The target is a cupin domain-containing protein from Eubacteriales.

Target sequence: MTHKVNHFKDSTAVAFEEPKRTSFVQLTTKDGVPFGCGGCEIPPHCSNQNHVHDADEIIHVTEGELEFVFPSGTEVLGPRDVIYIPAGEWHQIFNRTDKPAYHTYVFSDPACTDLIIARYNQDK

Starting binder sequence: GLTPIQLLFELEKIPGIDPEDMWIMVKALMKAIKQSPEEFKKAQKAVKKILKKNGKEEEVNKLFSD

Predicted complex (target, then binder):
């Protein structure tokens, strides 16, 4: 086993219309690594959907400001901030600002990034 | 019949399911996605039971009518 690289320009970009955001999928099951990885751009005043997944997730906010909403409360994160979301915790991510925001995602199960692509194909 | 992935996505569209119950169904379907047709049969039985518990009998009829 050796290192794997996905340059951002080679990411698989999947643009969802509702809620409006774009996921840039970078590592999936096809890469033979134990994690799913990519990032998501959330336009001004947009969000993803409230959701839950059967994998632990680490999110690194790299641009803009994002509000993470949980049943227990909210957390507001900006550039260089990180959050851990355990499997089973419902969450939704909002961009409440006038500027685009970006965060990475790393799932403990690479099947989760396969599902991002599958959902995009289902919703078309 | 729906595939495990298709069933997962259809469940996400159903309003008014207890969040803990939804989580149980998500786990069962993810296991089925990764493992085998036998696991999918078990997941389908669990999904039917949980949807009925949440008052979603009509959805059961629609999703499992094939």
């Amino acid at each position: 086993m050796t290192h794997k690289v996905n340059h951002f320009k080679d990411s698989t970009a999947v643009a969802f219309e509702e809620p409006k955001r774009t996921s840039f999928v970078q590592l999936t099951t096809k890469d033979g690594v134990p994690f799913g990885c990519g990032g998501c751009e959330i336009p001004p005043h947009c969000s993803n959907q409230n959701h839950v997944h059967d994998a632990d997730e680490i999110i690194h906010v790299t641009e803009g400001e994002l509000e993470f909403v949980f049943p227990s409360g909210t957390e507001v994160l900006g550039p260089r901030d990180v959050i851990y979301i355990p499997a089973g915790e419902w969450h939704q991510i909002f961009n409440r600002t006038d500027k685009p925001a970006y965060h990475t995602y790393v799932f403990s199960d690479p099947a989760c990034t396969d599902l991002i692509i599958a959902r995009y194909n289902q919703d078309k | 019949g729906l595939t495990p992935i298709q069933l997962l996505f259809e469940l996400e569209k159903i309003p008014g399911i207890d969040p803990e119950d939804m989580w149980i169904m998500v786990k069962a379907l993810m296991k089925a996605i990764k493992q085998s047709p036998e696991e999918f049969k078990k997941a389908q039985k669990a999904v039917k039971k949980i949807l009925k518990k949440n008052g979603k009998e009509e959805e059961v009829n629609k999703l499992f009518s094939d």

All structures here are modeled rather than measured, so every effect on binding should be read as a prediction.

The first variant, L8Y/P19E, comes out behind the starting design in the prediction. In that design, the binder's Leu8 in helix 1 only grazes the target's Leu115, while Pro19 in helix 2 rests against the target's Trp90 and makes a backbone hydrogen bond with it. The variant cannot be placed reliably on the target, so its contacts are unknown and neither change can be singled out. The starting design remains the baseline, the best design so far and the one on which the next variant is built.

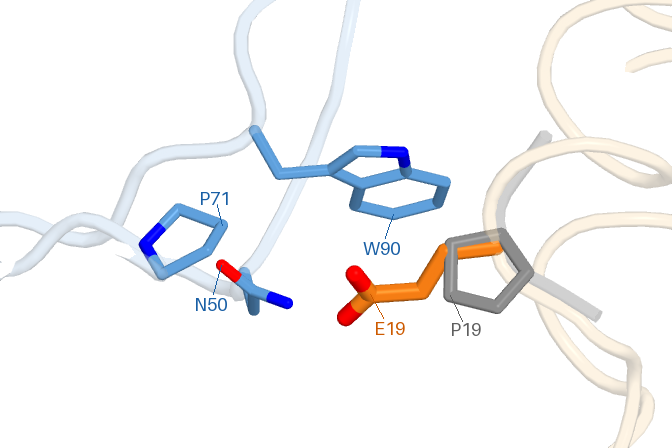
The P19E change near the target's Asn50, Pro71 and Trp90, with the old side chain in gray, the new one in orange and target residues in blue. Dashes in these pictures mark polar contacts in a single prediction; the text goes by what most predictions agree on, which may be fewer bonds.

P19E/W23A comes out far behind in the prediction. The binder's Trp23, in helix 2, lies across a patch of target loops formed by Val52, His53, Asp54, Ala87 and Gly88. Alanine offers only a methyl group in place of that broad ring system, so lost surface is a plausible cause. However, Pro19 changes too, and the modeled binding arrangement is too uncertain to divide the blame.

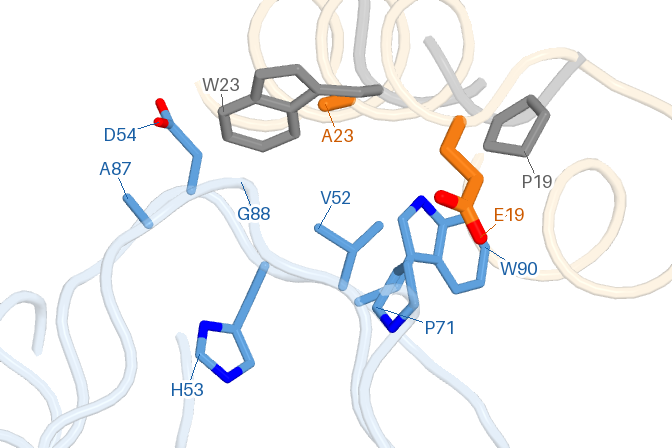
W23A and P19E with the target's Val52, His53, Asp54, Ala87, Gly88 and Trp90.

With Q35G, the binder comes out ahead in the prediction. Position 35 lies in a loop after helix 2, and neither glutamine nor glycine keeps a steady contact with the target, so the contacts do not explain the gain. Glycine can adopt backbone angles that other residues find difficult, which may ease the turn out of the helix. Q35G is carried forward into the baseline.

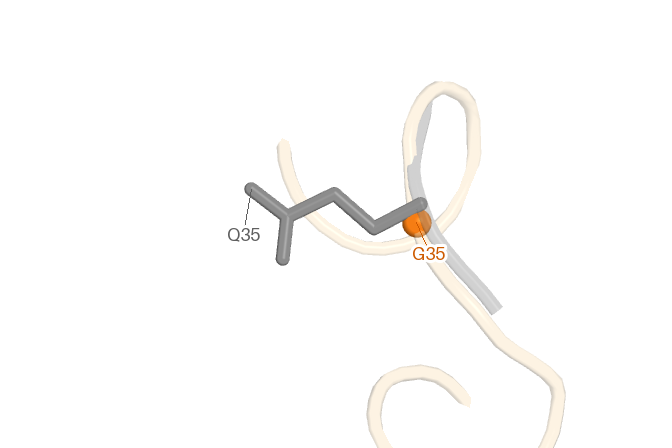
The Q35G change, with no target residue close enough to be drawn.

L8Y alone finishes about level with the new baseline. The larger tyrosine turns a glancing contact with the target's Leu115 into a fuller one, and the binder's Lys34 gains a contact with the target's Ala111. An aromatic ring is a reasonable partner for a leucine, but the added contact brings no clear predicted benefit here, and the change is not kept.

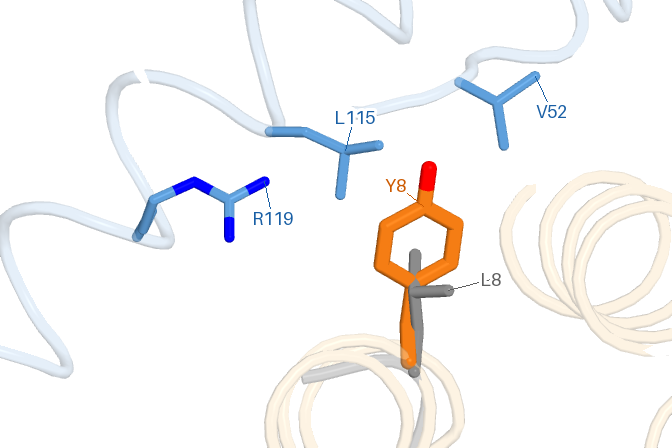
L8Y beside the target's Val52, Leu115 and Arg119.

The prediction is also essentially unchanged for K27R. In helix 2, arginine lies against the target's Asp54 as lysine does, keeping a positive charge near an acidic residue. Nearby, the binder's Val26 meets the target's Val52, and its Met30 gains the target's His53 while losing Leu115. These shifts may simply offset one another, and the baseline keeps Lys27.

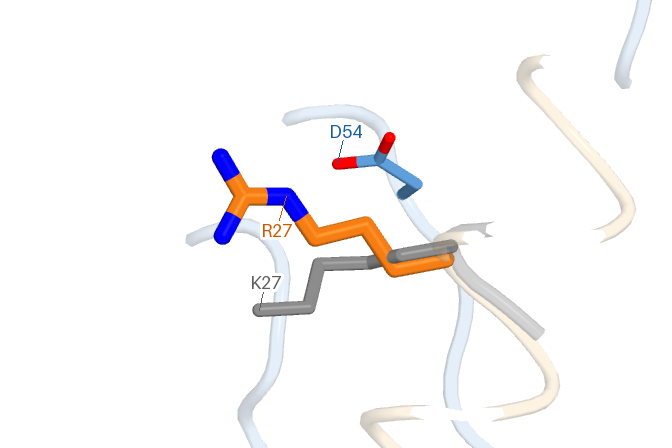
K27R next to the target's Asp54.

On its own, P19E comes out behind in the prediction. Glutamate retains both the backbone hydrogen bond and the contact with the target's Trp90, so no missing interaction accounts for the setback. Proline's compact, rigid ring is well suited to the start of a helix and to lying against an aromatic side chain. A flexible, charged residue probably serves less well in both roles.

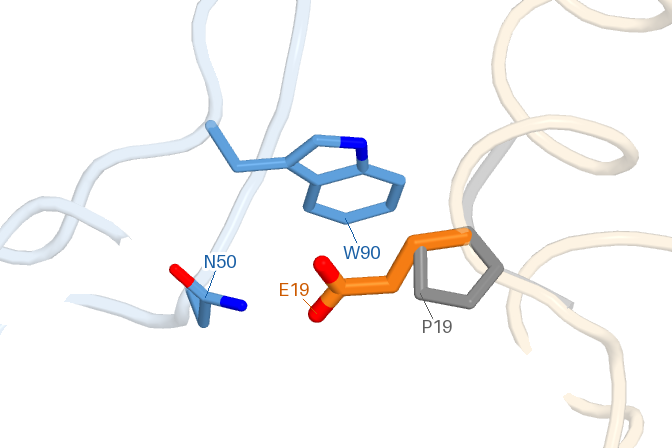
P19E with the target's Asn50 and Trp90.

L8Y/P19E, now built on the Gly35 baseline, falls far behind in the prediction. No dependable model of the complex emerges to show what becomes of the binder's contacts with the target's Leu115 and Trp90. Since L8Y alone is neutral on this baseline and P19E alone is unfavorable, the loss of proline is the likelier source, though the pair fares worse than either change separately.

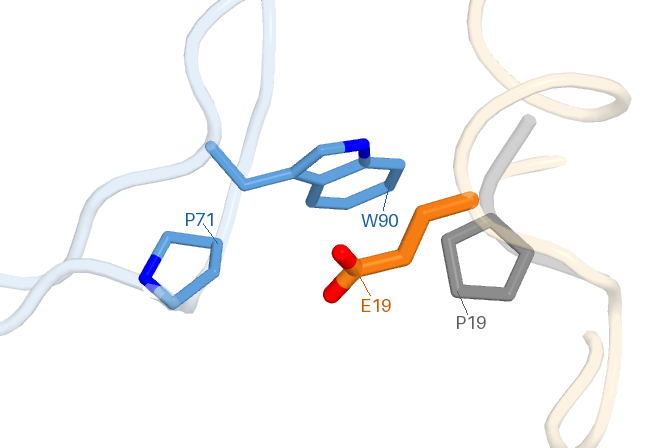
The P19E change of L8Y/P19E, near the target's Pro71 and Trp90.

F9Y comes out far behind the baseline in the prediction. The binder's Phe9, in helix 1, sits against Leu115, Ala118, Arg119 and Gln122 of a target helix, whereas the tyrosine variant has no trustworthy position on the target. The only chemical difference is a hydroxyl at the tip of the ring. This suggests that the site has little room for extra length, or offers no good partner for a polar group there.

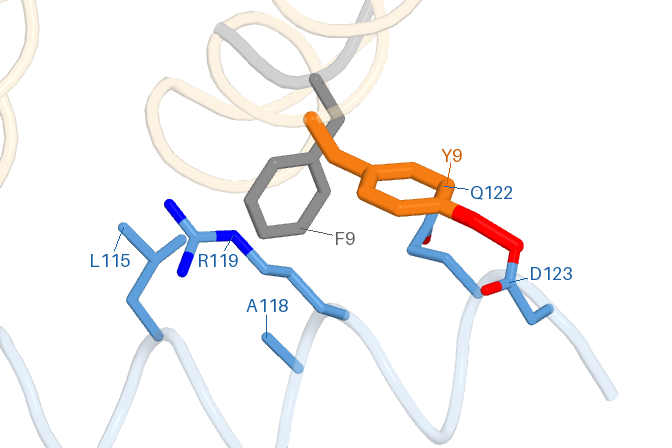
F9Y among the target's Leu115, Ala118, Arg119, Gln122 and Asp123.

For P19I, the prediction puts the variant behind. Isoleucine keeps the backbone hydrogen bond and still touches the target's Trp90. Further along helix 2, the binder's Val26 reaches the target's Val52, and its Met30 trades the target's Leu115 for His53. Because a nonpolar replacement loses ground just as a charged one does, proline's shape and backbone restraint seem to matter more than hydrophobicity alone.

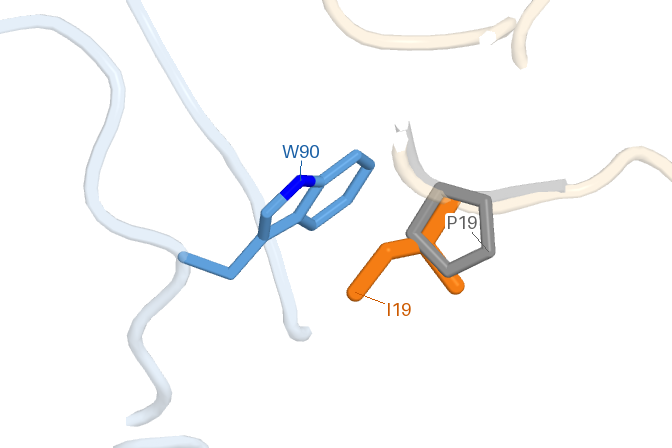
P19I against the target's Trp90.

Together, L8Y/K27R come out behind in the prediction, although each is neutral separately. The binder's Tyr8 lies against the target's Leu115 and its Arg27 against Asp54. Its Val26, Met30 and Ile33 also gain contacts with the target's Val52, His53 and Leu115, respectively. The contacts do not explain the decline, and they show that touching more of the target need not improve predicted binding.

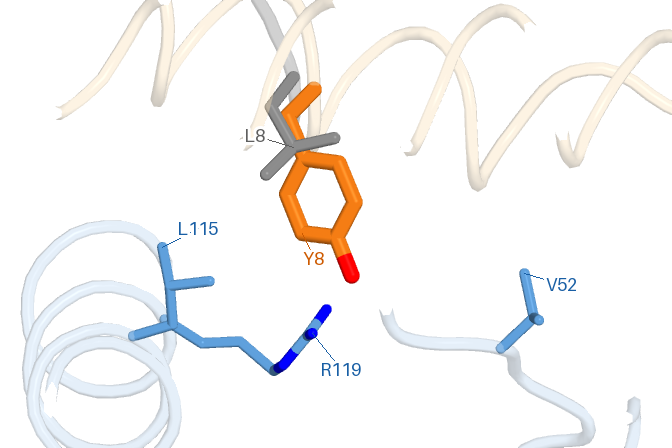
The L8Y change of L8Y/K27R, with the target's Val52, Leu115 and Arg119.

K34M leaves the binder far behind in the prediction. Lys34, at the end of the binder's helix 2, forms a salt bridge with Asp109 in a target loop. Methionine is similarly long but uncharged, so it cannot make that pairing, and the variant's placement on the target becomes uncertain. The charge pair probably helps anchor this end of the helix.

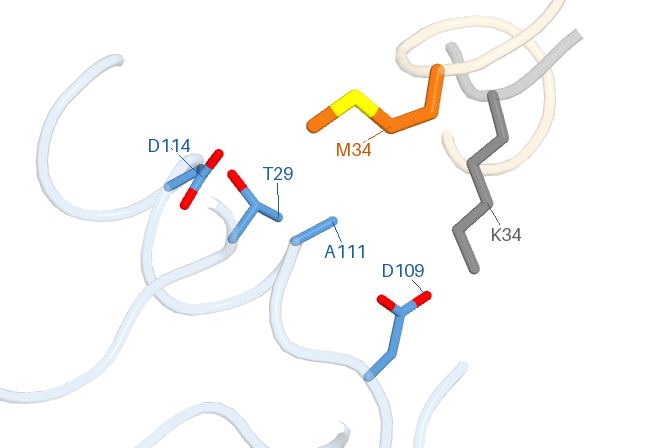
K34M near the target's Thr29, Asp109, Ala111 and Asp114.

E12D also comes out behind in the prediction. The binder's Glu12, in helix 1, makes a salt bridge with the target's Arg119, and aspartate keeps it. Charge alone therefore does not describe what the position needs. Aspartate is one methylene shorter and less favorable in a helix, so it may hold the same bridge with poorer geometry or at some cost to helix 1.

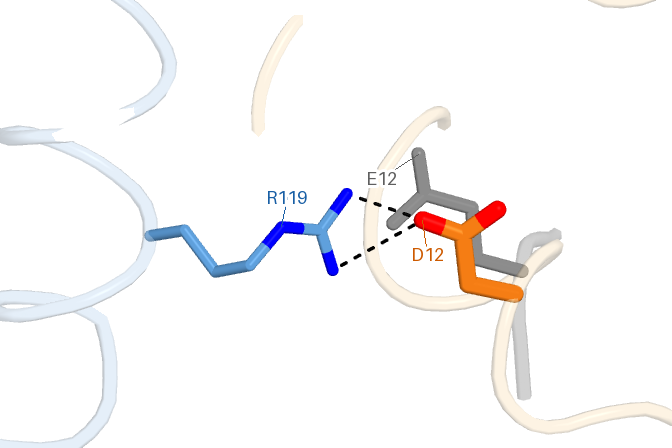
E12D opposite the target's Arg119.

The combination P19E/K27R lands behind the baseline in the prediction. The binder's Glu19 preserves the hydrogen bond and contact with the target's Trp90, and its Arg27 stays against Asp54. The binder's Val26 gains the target's Val52, its Met30 moves from Leu115 to His53, and its Ile33 picks up Leu115. The outcome resembles that of P19E alone, suggesting that arginine does not make up for the missing proline.

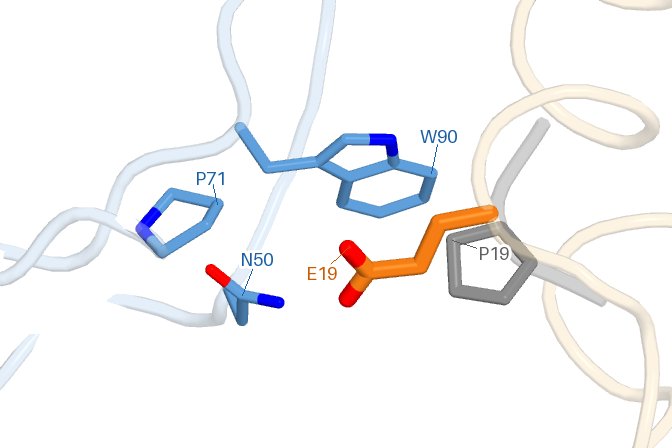
The P19E change of P19E/K27R, with the target's Asn50, Pro71 and Trp90.

Q6E/F9I comes out ahead in the prediction. Both changes lie in helix 1. The binder's Gln6 has no steady partner, whereas Glu6 rests against the target's Gln122 and forms a hydrogen bond with it that involves the backbone. Ile9 meets the same target residues as Phe9, namely Leu115, Ala118, Arg119 and Gln122, and the binder's Lys13 gains a salt bridge with the target's Asp123.

A shorter nonpolar side chain at position 9 may let the two helices sit closer, which would fit the poor result with the longer tyrosine. Neither change is tested alone, however, so the credit belongs to the pair. Both join Q35G in the baseline.

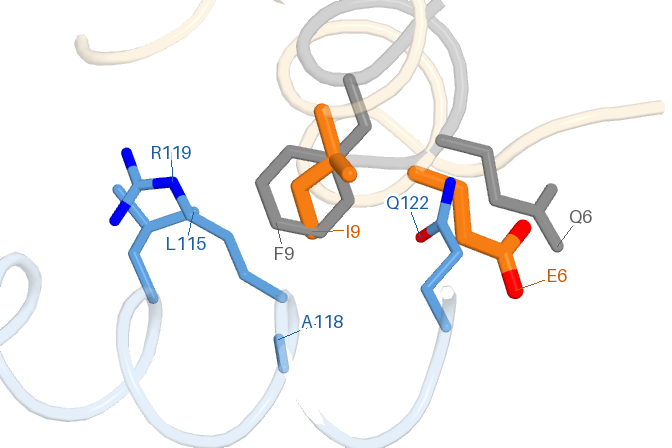
F9I and Q6E along the target's Leu115, Ala118, Arg119 and Gln122.

Against this baseline, W23V comes out behind in the prediction. Valine still reaches the target's Val52 and Gly88 but gives up the contacts that tryptophan makes with His53, Asp54 and Ala87. The binder's Val26 gains the target's His53, while its Glu6 loses the hydrogen bond to Gln122. A small side chain apparently cannot cover this broad loop patch, in keeping with the earlier variant containing Ala23.

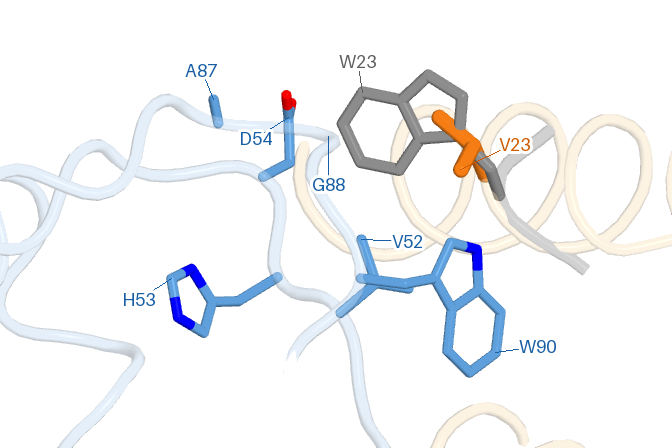
W23V at the target's Val52, His53, Asp54, Ala87, Gly88 and Trp90.

L8Y, made on the baseline with Glu6 and Ile9, comes out ahead in the prediction. The binder's Leu8 only brushes the target's Leu115 and Arg119, whereas Tyr8 settles against Leu115, and the binder's Ile9 and Met30 lose their contacts with that leucine. The same change is neutral when position 9 holds phenylalanine, so the ring may be more useful beside a smaller neighbor, though the baselines also differ at position 6. L8Y is carried forward.

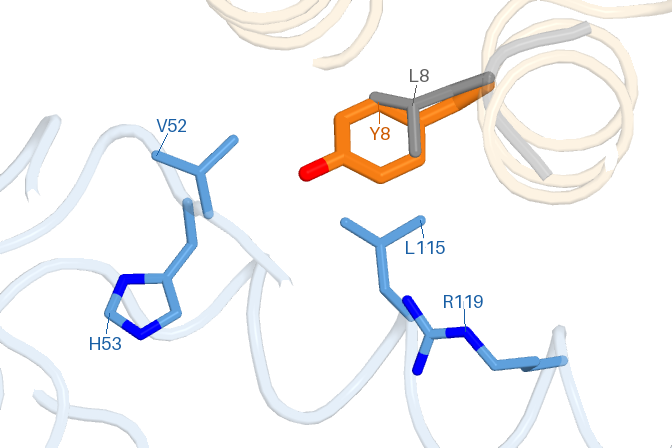
L8Y with the target's Val52, His53, Leu115 and Arg119.

I17V runs about even with the baseline in the prediction. Position 17 lies in the loop between the binder's first two helices, and neither side chain holds a steady contact with the target, so removing a methyl group would be expected to matter little. The binder's Glu10 comes close to the like-charged Asp123 of the target, without an evident net cost. Ile17 stays.

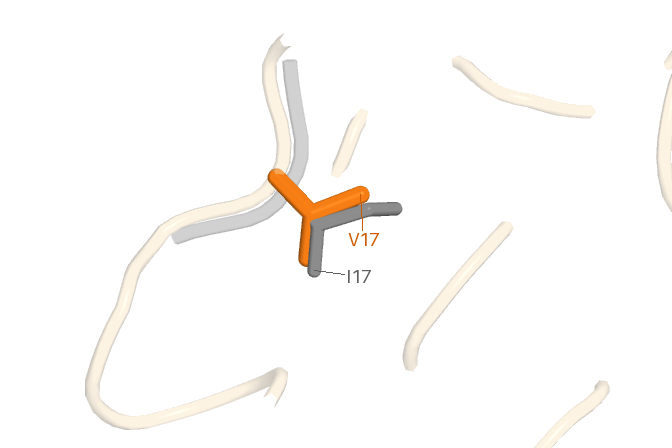
The I17V change, which has no target residue near enough to be drawn.

On the baseline containing Tyr8, W23V comes out behind in the prediction. Valine again touches only Val52 and Gly88 of the target's loop patch, leaving His53, Asp54 and Ala87 without the tryptophan ring. This time no contact is lost elsewhere, which strengthens the inference that the cost arises at position 23 itself. The binder keeps Trp23.

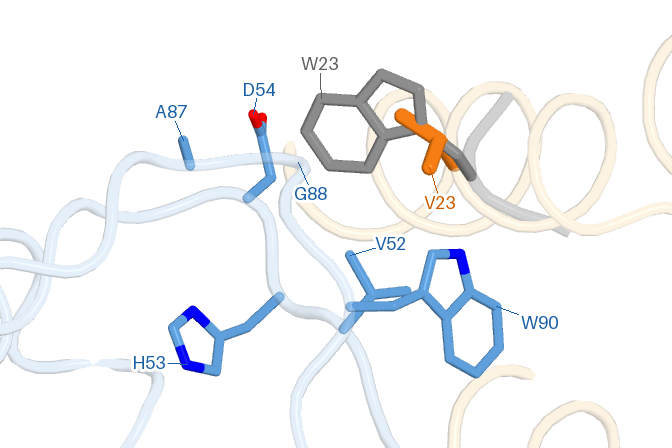
W23V beside the target's Val52, His53, Asp54, Ala87, Gly88 and Trp90.

The best design overall carries Q6E/L8Y/F9I/Q35G. It comes out far ahead of the starting design in the prediction, and its interface is modeled with confidence.

Final binder sequence: GLTPIELYIELEKIPGIDPEDMWIMVKALMKAIKGSPEEFKKAQKAVKKILKKNGKEEEVNKLFSD

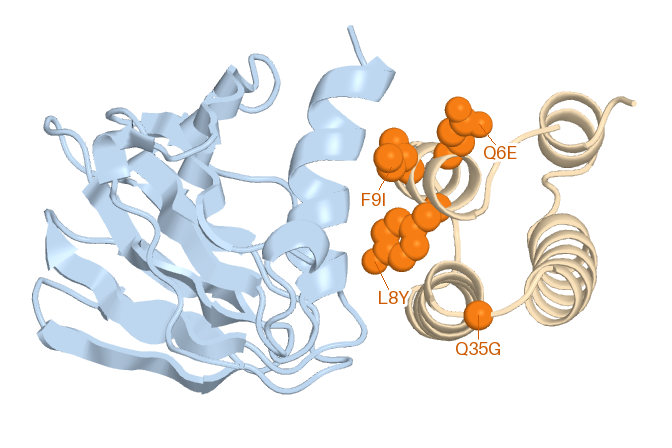
The whole final complex, with the target in pale blue, the binder in pale orange and the side chains that differ from the start as orange spheres.

Along the target helix running from Leu115 to Asp123, the predictions favor nonpolar contact bordered by polar partners. The binder's Ile5, Tyr8 and Ile33 cover the target's Leu115, while its Ile9 fits against Ala118, Arg119 and Gln122. The compact Ile9 is favored in company with Glu6, and Tyr8 helps only once that pair is present. Around them, the binder's Glu6 and Glu10 hydrogen-bond with the target's Gln122, its Glu12 pairs with Arg119 and its Lys13 with Asp123.

At the target's loops, the predictions favor proline at binder position 19, which joins Met22 against the target's Trp90, and a broad aromatic side chain at position 23 to span Val52, His53, Asp54, Ala87 and Gly88. The binder's Lys27 and Met30 lie against the target's Asp54, with Met30 also reaching Ala111, and position 34 appears to need a positive charge for the target's Asp109. Away from the interface, glycine is favored at binder position 35.

The predictions argue against tyrosine at binder position 9, a shorter acid at 12, glutamate or isoleucine at 19, a small side chain at 23 and loss of the charge at 34. They also caution against assuming that changes add up, since two that are neutral separately can lower predicted binding together.